# Designing a minibinder for a polyhydroxyalkanoic acid system protein

The target is a polyhydroxyalkanoic acid system protein from Cellvibrionaceae, possibly a single domain of it.

Target sequence: MKEVRVRRQHQLGQQACLEIADKITDGLINRIGGSKSVDGNTIHYKHISGSKGELVATDSALEINVKLGLLVRSLGKTIEQEINEACDKHLG

Starting binder: SESPLERKAKALLRKVQRGEVDIEEFLRRFGRLVDDLIEEVRGNGALQRFLRWFFRLVKKVLKTPEQAEERIKAFIKFIKDVLSQ

Here is the predicted structure of the unmutated complex.
Amino acid sequence: MKEVRVRRQHQLGQQACLEIADKITDGLINRIGGSKSVDGNTIHYKHISGSKGELVATDSALEINVKLGLLVRSLGKTIEQEINEACDKHLG
Amino acid sequence: SESPLERKAKALLRKVQRGEVDIEEFLRRFGRLVDDLIEEVRGNGALQRFLRWFFRLVKKVLKTPEQAEERIKAFIKFIKDVLSQ
């Protein structure tokens, strides 16, 4: 699995969703490192291991797409579960 | 120009390809390789945390010799990329 795609629906609106995406990304950076850049309603995440992520905040959904670096590529299902757990924590 | 860590990792790859280690022994040996890399990247705490998280994930999900071979091959490439910095 080279990519992980997660879409989580919500009724919070775009700005609240973006703040949540920002918290999720900051938590990931604190735990395992990496960097982010914010471009409008999209947060880009990069990790030295080669993984890259995008978190797109919309009025009704948080859309997360991760291209997995080589070291973790076959671990995609487990990584997907961790992303869903992070979404559960922050979106409810 | 091959680092000692890369040499050790390639030796484990050969044992896996020859069927000379079971999954429990692979995880023990692979864990030592990951610990060695963590020591090599002392001063990069984020990378150390990533490597610890990575190995915890491998322990959780690794079940087959084919998966073990895939993991050690990917690790060798990662060592080359990281230590060439």

All structures and binding outcomes here are computed predictions, not laboratory measurements.

## F54Y and R71K

In the starting binder, our initial baseline, F54 on helix 3 lies against target L71 and L75. R71 on helix 4 hydrogen-bonds to target S74 and the backbone of target L71.

With F54Y and R71K, predicted binding improves, and this candidate becomes the baseline. Y54 keeps both leucines, while K71 keeps the S74 bond and trades the backbone bond for contact with target L75. Either change could be responsible.

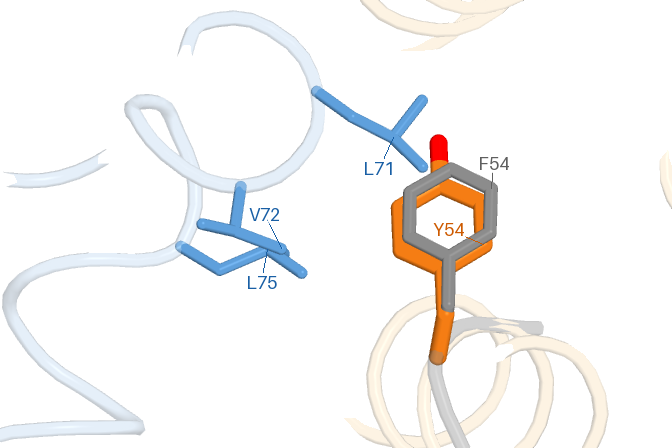
F54Y beside target L71, V72 and L75, with the old side chain gray, the new one orange and target residues blue. Only one of the repeated predictions is pictured each time, with dashes for its possible hydrogen bonds; only those that persist from model to model count as bonds in the text.

## R49Y and W53H

Consider R49Y with W53H, both on helix 3. R49 hydrogen-bonds to the backbone of target N30 and R31. W53 rests on target I32 and I79 and bonds to E82.

Predicted affinity falls sharply, and no reliable bound arrangement emerges. Losing arginine's hydrogen-bond donors and tryptophan's broad surface together may remove too much anchoring.

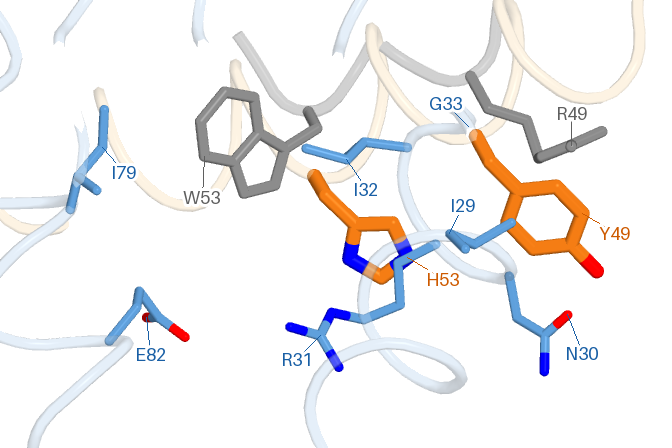
R49Y and W53H near target N30, R31, I32, I79 and E82.

## L47Q and F50M

Binder L47 touches target I48, while F50 nestles among target I32, H47, S49, L71 and V72.

Introducing L47Q and F50M greatly loosens modelled binding. Q47 still meets I48, but M50 misses I32 and V72, and the backbone bonds from binder R49 disappear. Flexible methionine may fill this site less well than a ring, though glutamine could share the blame.

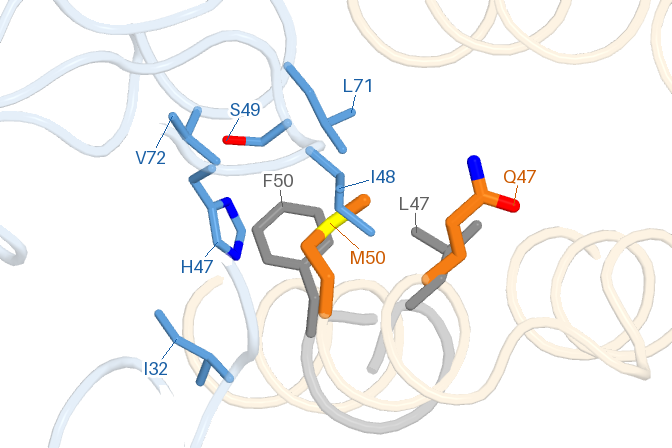
F50M and L47Q with target I32, H47, I48, S49, L71 and V72.

## L47I and Y54W

Let's talk about L47I and Y54W, which alter the contacts with target I48 and with target L71 and L75, respectively.

The pair hurts predicted binding. I47 only grazes I48. W54 gains a backbone bond to target L71 but leaves L75, and binder F75 and K77 lose their leucine contacts. The new bond apparently cannot repay the disturbed packing.

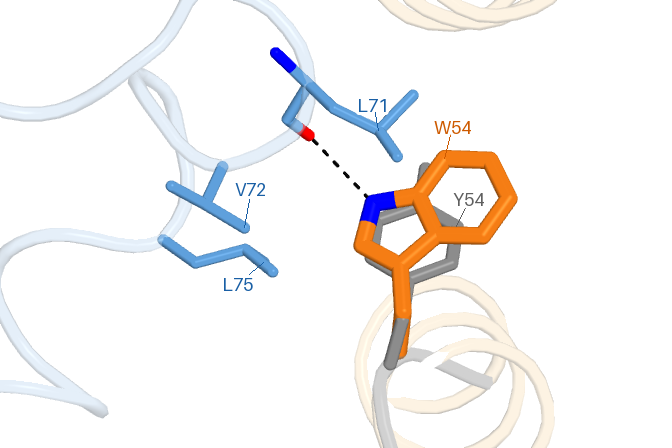
Y54W beside target L71, V72 and L75.

## F50T

F50T puts a small polar residue in place of the ring that spans target I32, H47, S49, L71 and V72.

For predicted binding, this is very harmful. T50 hydrogen-bonds to target H47 and the I32 backbone but reaches neither L71 nor V72, and binder R49 loses its backbone bonds. Polar bonds seem a poor substitute for nonpolar bulk here.

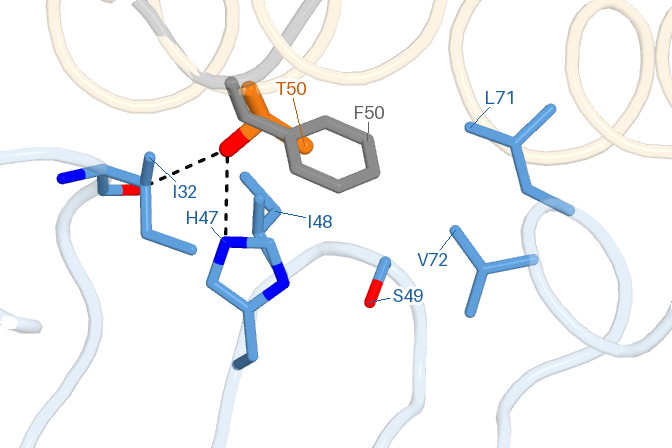
F50T among target I32, H47, I48, S49, L71 and V72.

## E70Q and A74M

On helix 4, binder E70 only brushes target S74, and binder A74 contacts target L71.

With E70Q and A74M, computed binding holds about steady, and the baseline stays. Q70 remains peripheral and M74 still meets target L71, suggesting room for a flexible side chain but little reward.

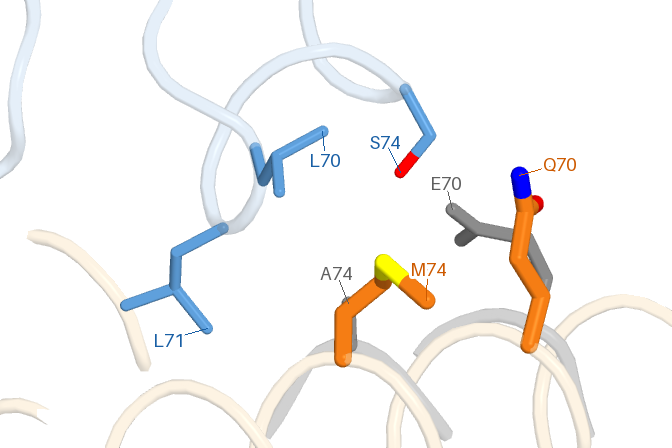
A74M and E70Q near target L70, L71 and S74.

## A74V and F78L

Consider A74V and F78L, at helix 4 positions that both touch target L71.

Expected affinity is much lower. Both replacements keep that contact, and V74 also meets target L70, but binder L47 loses target I48 and binder F75 loses target L71. Valine's branching or the missing ring may disturb neighboring residues.

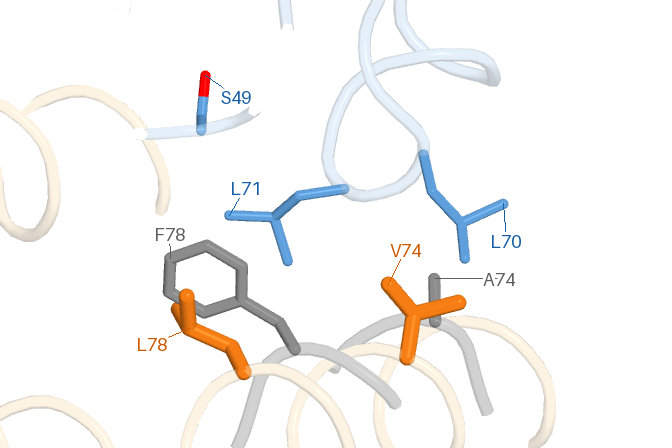
A74V and F78L near target S49, L70 and L71.

## Y54S

Y54S removes the ring lying against target L71 and L75.

The change severely weakens predicted binding, leaving no dependable model of the complex. Serine retains a hydroxyl, so the ring's nonpolar surface is probably what these leucines need.

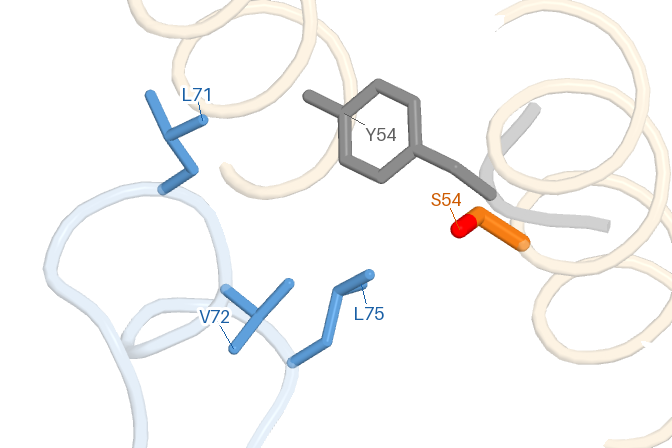
Y54S with target L71, V72 and L75.

## R29E and K71E

Let's look at R29E and K71E. Binder R29, on helix 2, has no lasting target contact, while K71 bonds to target S74 and touches L75.

The pair helps predicted binding and becomes the baseline. E71 keeps the S74 bond, binder V61 now meets target L75, and E29 makes no steady contact. Serine's hydroxyl can donate or accept hydrogen bonds, so it can partner either charge. The binder's more negative charge might help, but the contacts do not settle the cause.

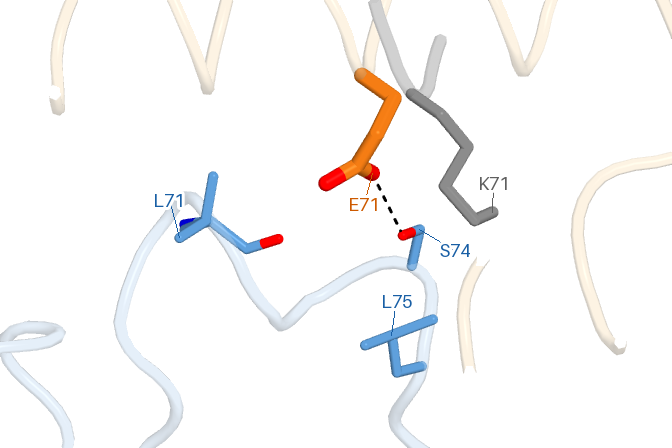
K71E near target L71, S74 and L75.

## F75T

F75T replaces a helix 4 ring that leans against target L71.

The effect on modelled binding is harmful. T75 scarcely reaches the leucine, binder A74 loses it too, and the bond from binder W53 to target E82 disappears. Threonine is probably too small to cover this spot.

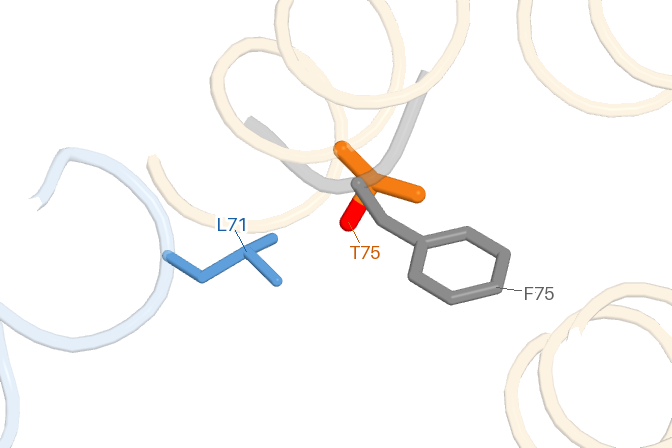
F75T beside target L71.

## A74G

A74G removes the methyl group that now contacts target L70 and L71.

Predicted binding deteriorates greatly. Glycine hardly touches either leucine, and binder V61 loses target L75. Besides leaving a gap, glycine may destabilize helix 4.

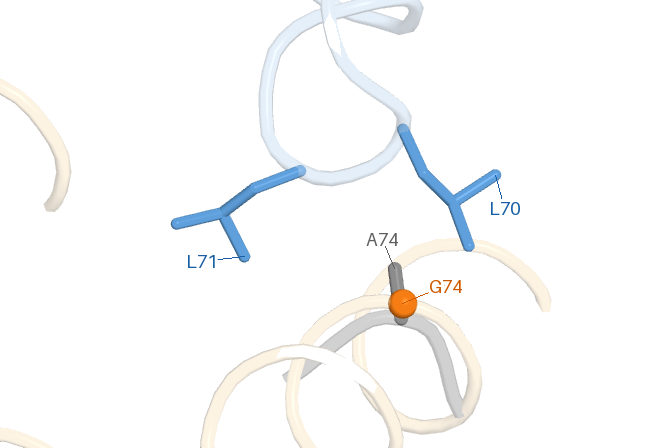
A74G beside target L70 and L71.

## F50Y and L57Y

Consider F50Y with L57Y. F50 sits among target I32, H47, S49, L71 and V72, and L57 lies against target L75 and T78.

Computed affinity drops steeply. Y50 loses I32 and V72. Y57 reaches target I79 and bonds to E82, while binder W53 loses those same interactions. The tyrosine may simply be displacing a useful neighbor.

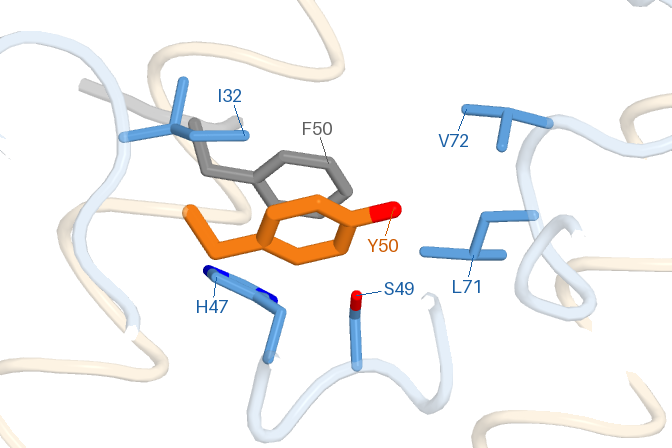
F50Y among target I32, H47, S49, L71 and V72.

## L37F

L37F enlarges a helix 2 residue with no persistent target contact.

It tightens predicted binding and joins the baseline. F37 makes no steady target contact either, so the interface does not explain the gain. Better packing within the binder is one possibility.

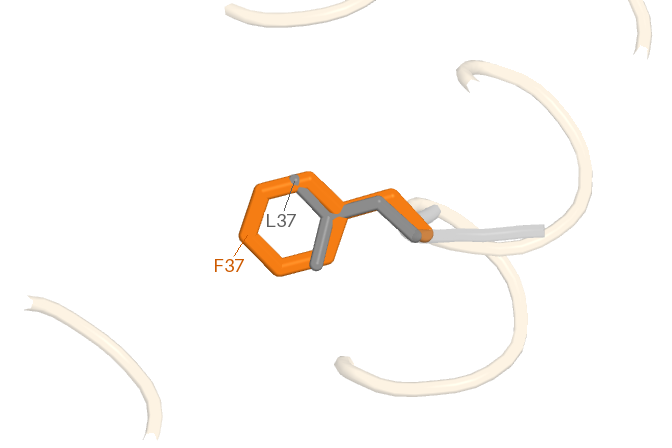
L37F, with no target residue close enough to be drawn.

## F50Y

Let's take F50Y alone, which adds a hydroxyl to the ring enclosed by target I32, H47, S49, L71 and V72.

It badly hurts predicted binding. Y50 again loses I32 and V72, and binder R49 lets go of target N30 and R31. The site apparently cannot accommodate the extra length and polarity, which could also account for the result with L57Y.

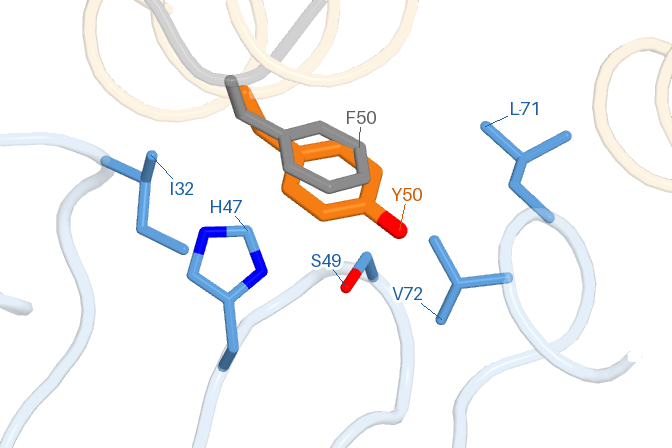
F50Y with target I32, H47, S49, L71 and V72.

## L47R and F50I

L47R places a charge at the contact with target I48, and F50I removes the ring between target I32 and L71.

Together they are highly detrimental to predicted binding, and the binder finds no trustworthy placement. This fits a need for phenylalanine at binder position 50, although arginine may contribute.

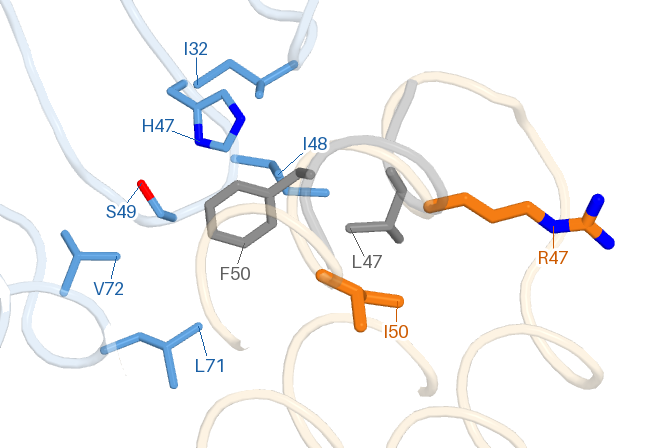
F50I and L47R laid onto the baseline's pose, near target I32, H47, I48, S49, L71 and V72.

## L47W

L47W enlarges the side chain resting on target I48.

Modelled binding worsens markedly. W47 touches target I48 and S49, but binder F78 and V82 lose I48, and binder A74 loses target L71. The bulky indole probably crowds helix 4 away.

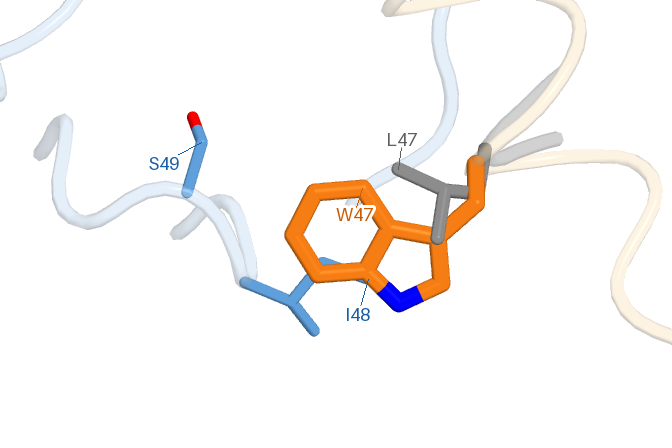
L47W beside target I48 and S49.

## R49Y and Y54F

Consider R49Y and Y54F. R49 bonds to the backbone of target N30 and R31, and Y54 covers target L71 and L75.

Predicted affinity is lowered. Y49 lies against target R31 and I32 without those bonds, while F54 keeps both leucines. The lost backbone bonds are a plausible cause, though the missing hydroxyl at position 54 may matter too.

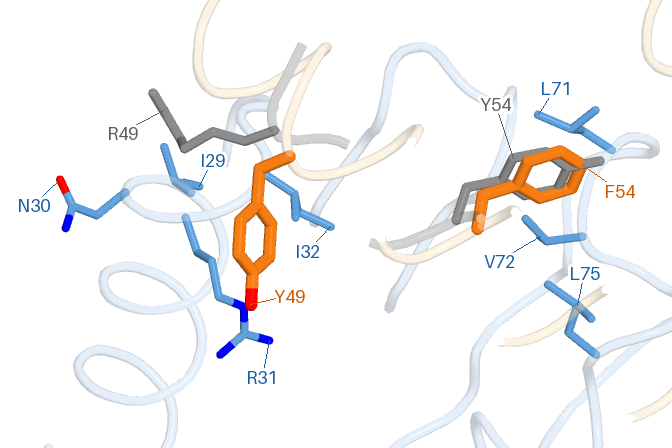
R49Y and Y54F near target N30, R31, I32, L71, V72 and L75.

## L47F and R49M

L47F and R49M replace the residues that touch target I48 and bond to the target backbone at N30 and R31.

They substantially loosen computed binding, and the binder shifts position. F47 now meets target T78 and E82, while M49 has no stable contact. Extra bulk and lost hydrogen bonds may both undermine the original fit.

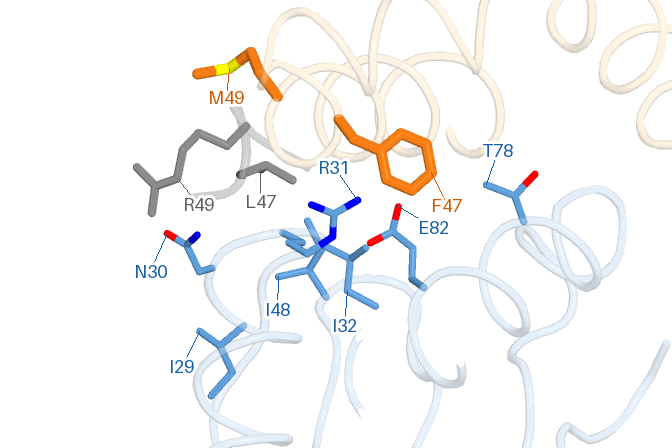
R49M and L47F with target N30, R31, I32, I48, T78 and E82.

## The final design and the target's preferences

The best candidate carries R29E, L37F, F54Y and R71E. It is predicted to bind far better than the starting binder, with a confidently modelled interface.

Final binder: SESPLERKAKALLRKVQRGEVDIEEFLREFGRLVDDFIEEVRGNGALQRFLRWYFRLVKKVLKTPEQAEEEIKAFIKFIKDVLSQ

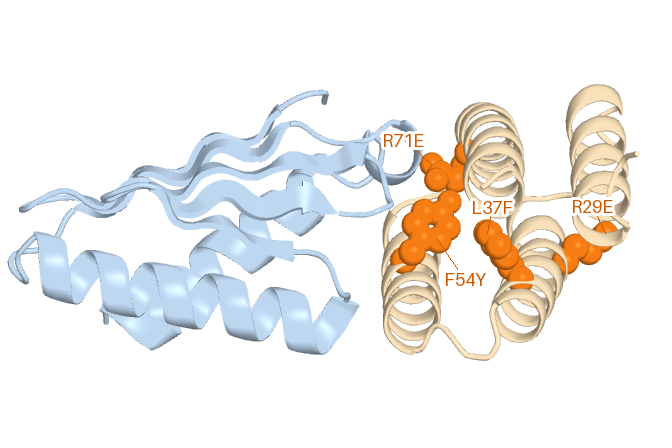
The final complex, with the target pale blue, the binder pale orange and the changed side chains as orange spheres.

The predictions favor a largely nonpolar face formed by binder helices 3 and 4. On helix 3, they favor phenylalanine at 50 between target I32 and L71, a tyrosine-sized ring at 54 against target L71 and L75, and leucine at 47 against target I48. On helix 4, A74, F75 and F78 gather around target L71.

Hydrogen bonds complete the modelled interface: binder R49 to the target backbone at N30 and R31, W53 to target E82, and E71 to target S74. R49 and W53 are changed only in pairs, so their individual importance is less certain. Away from the interface, F37 is favored, as is E29 in combination with E71.

The predictions argue against replacing F50, even with tyrosine, against bulky residues at binder position 47, and against stripping nonpolar surface from binder positions 54, 74 or 75. On this target, a new hydrogen bond is not expected to make up for lost packing.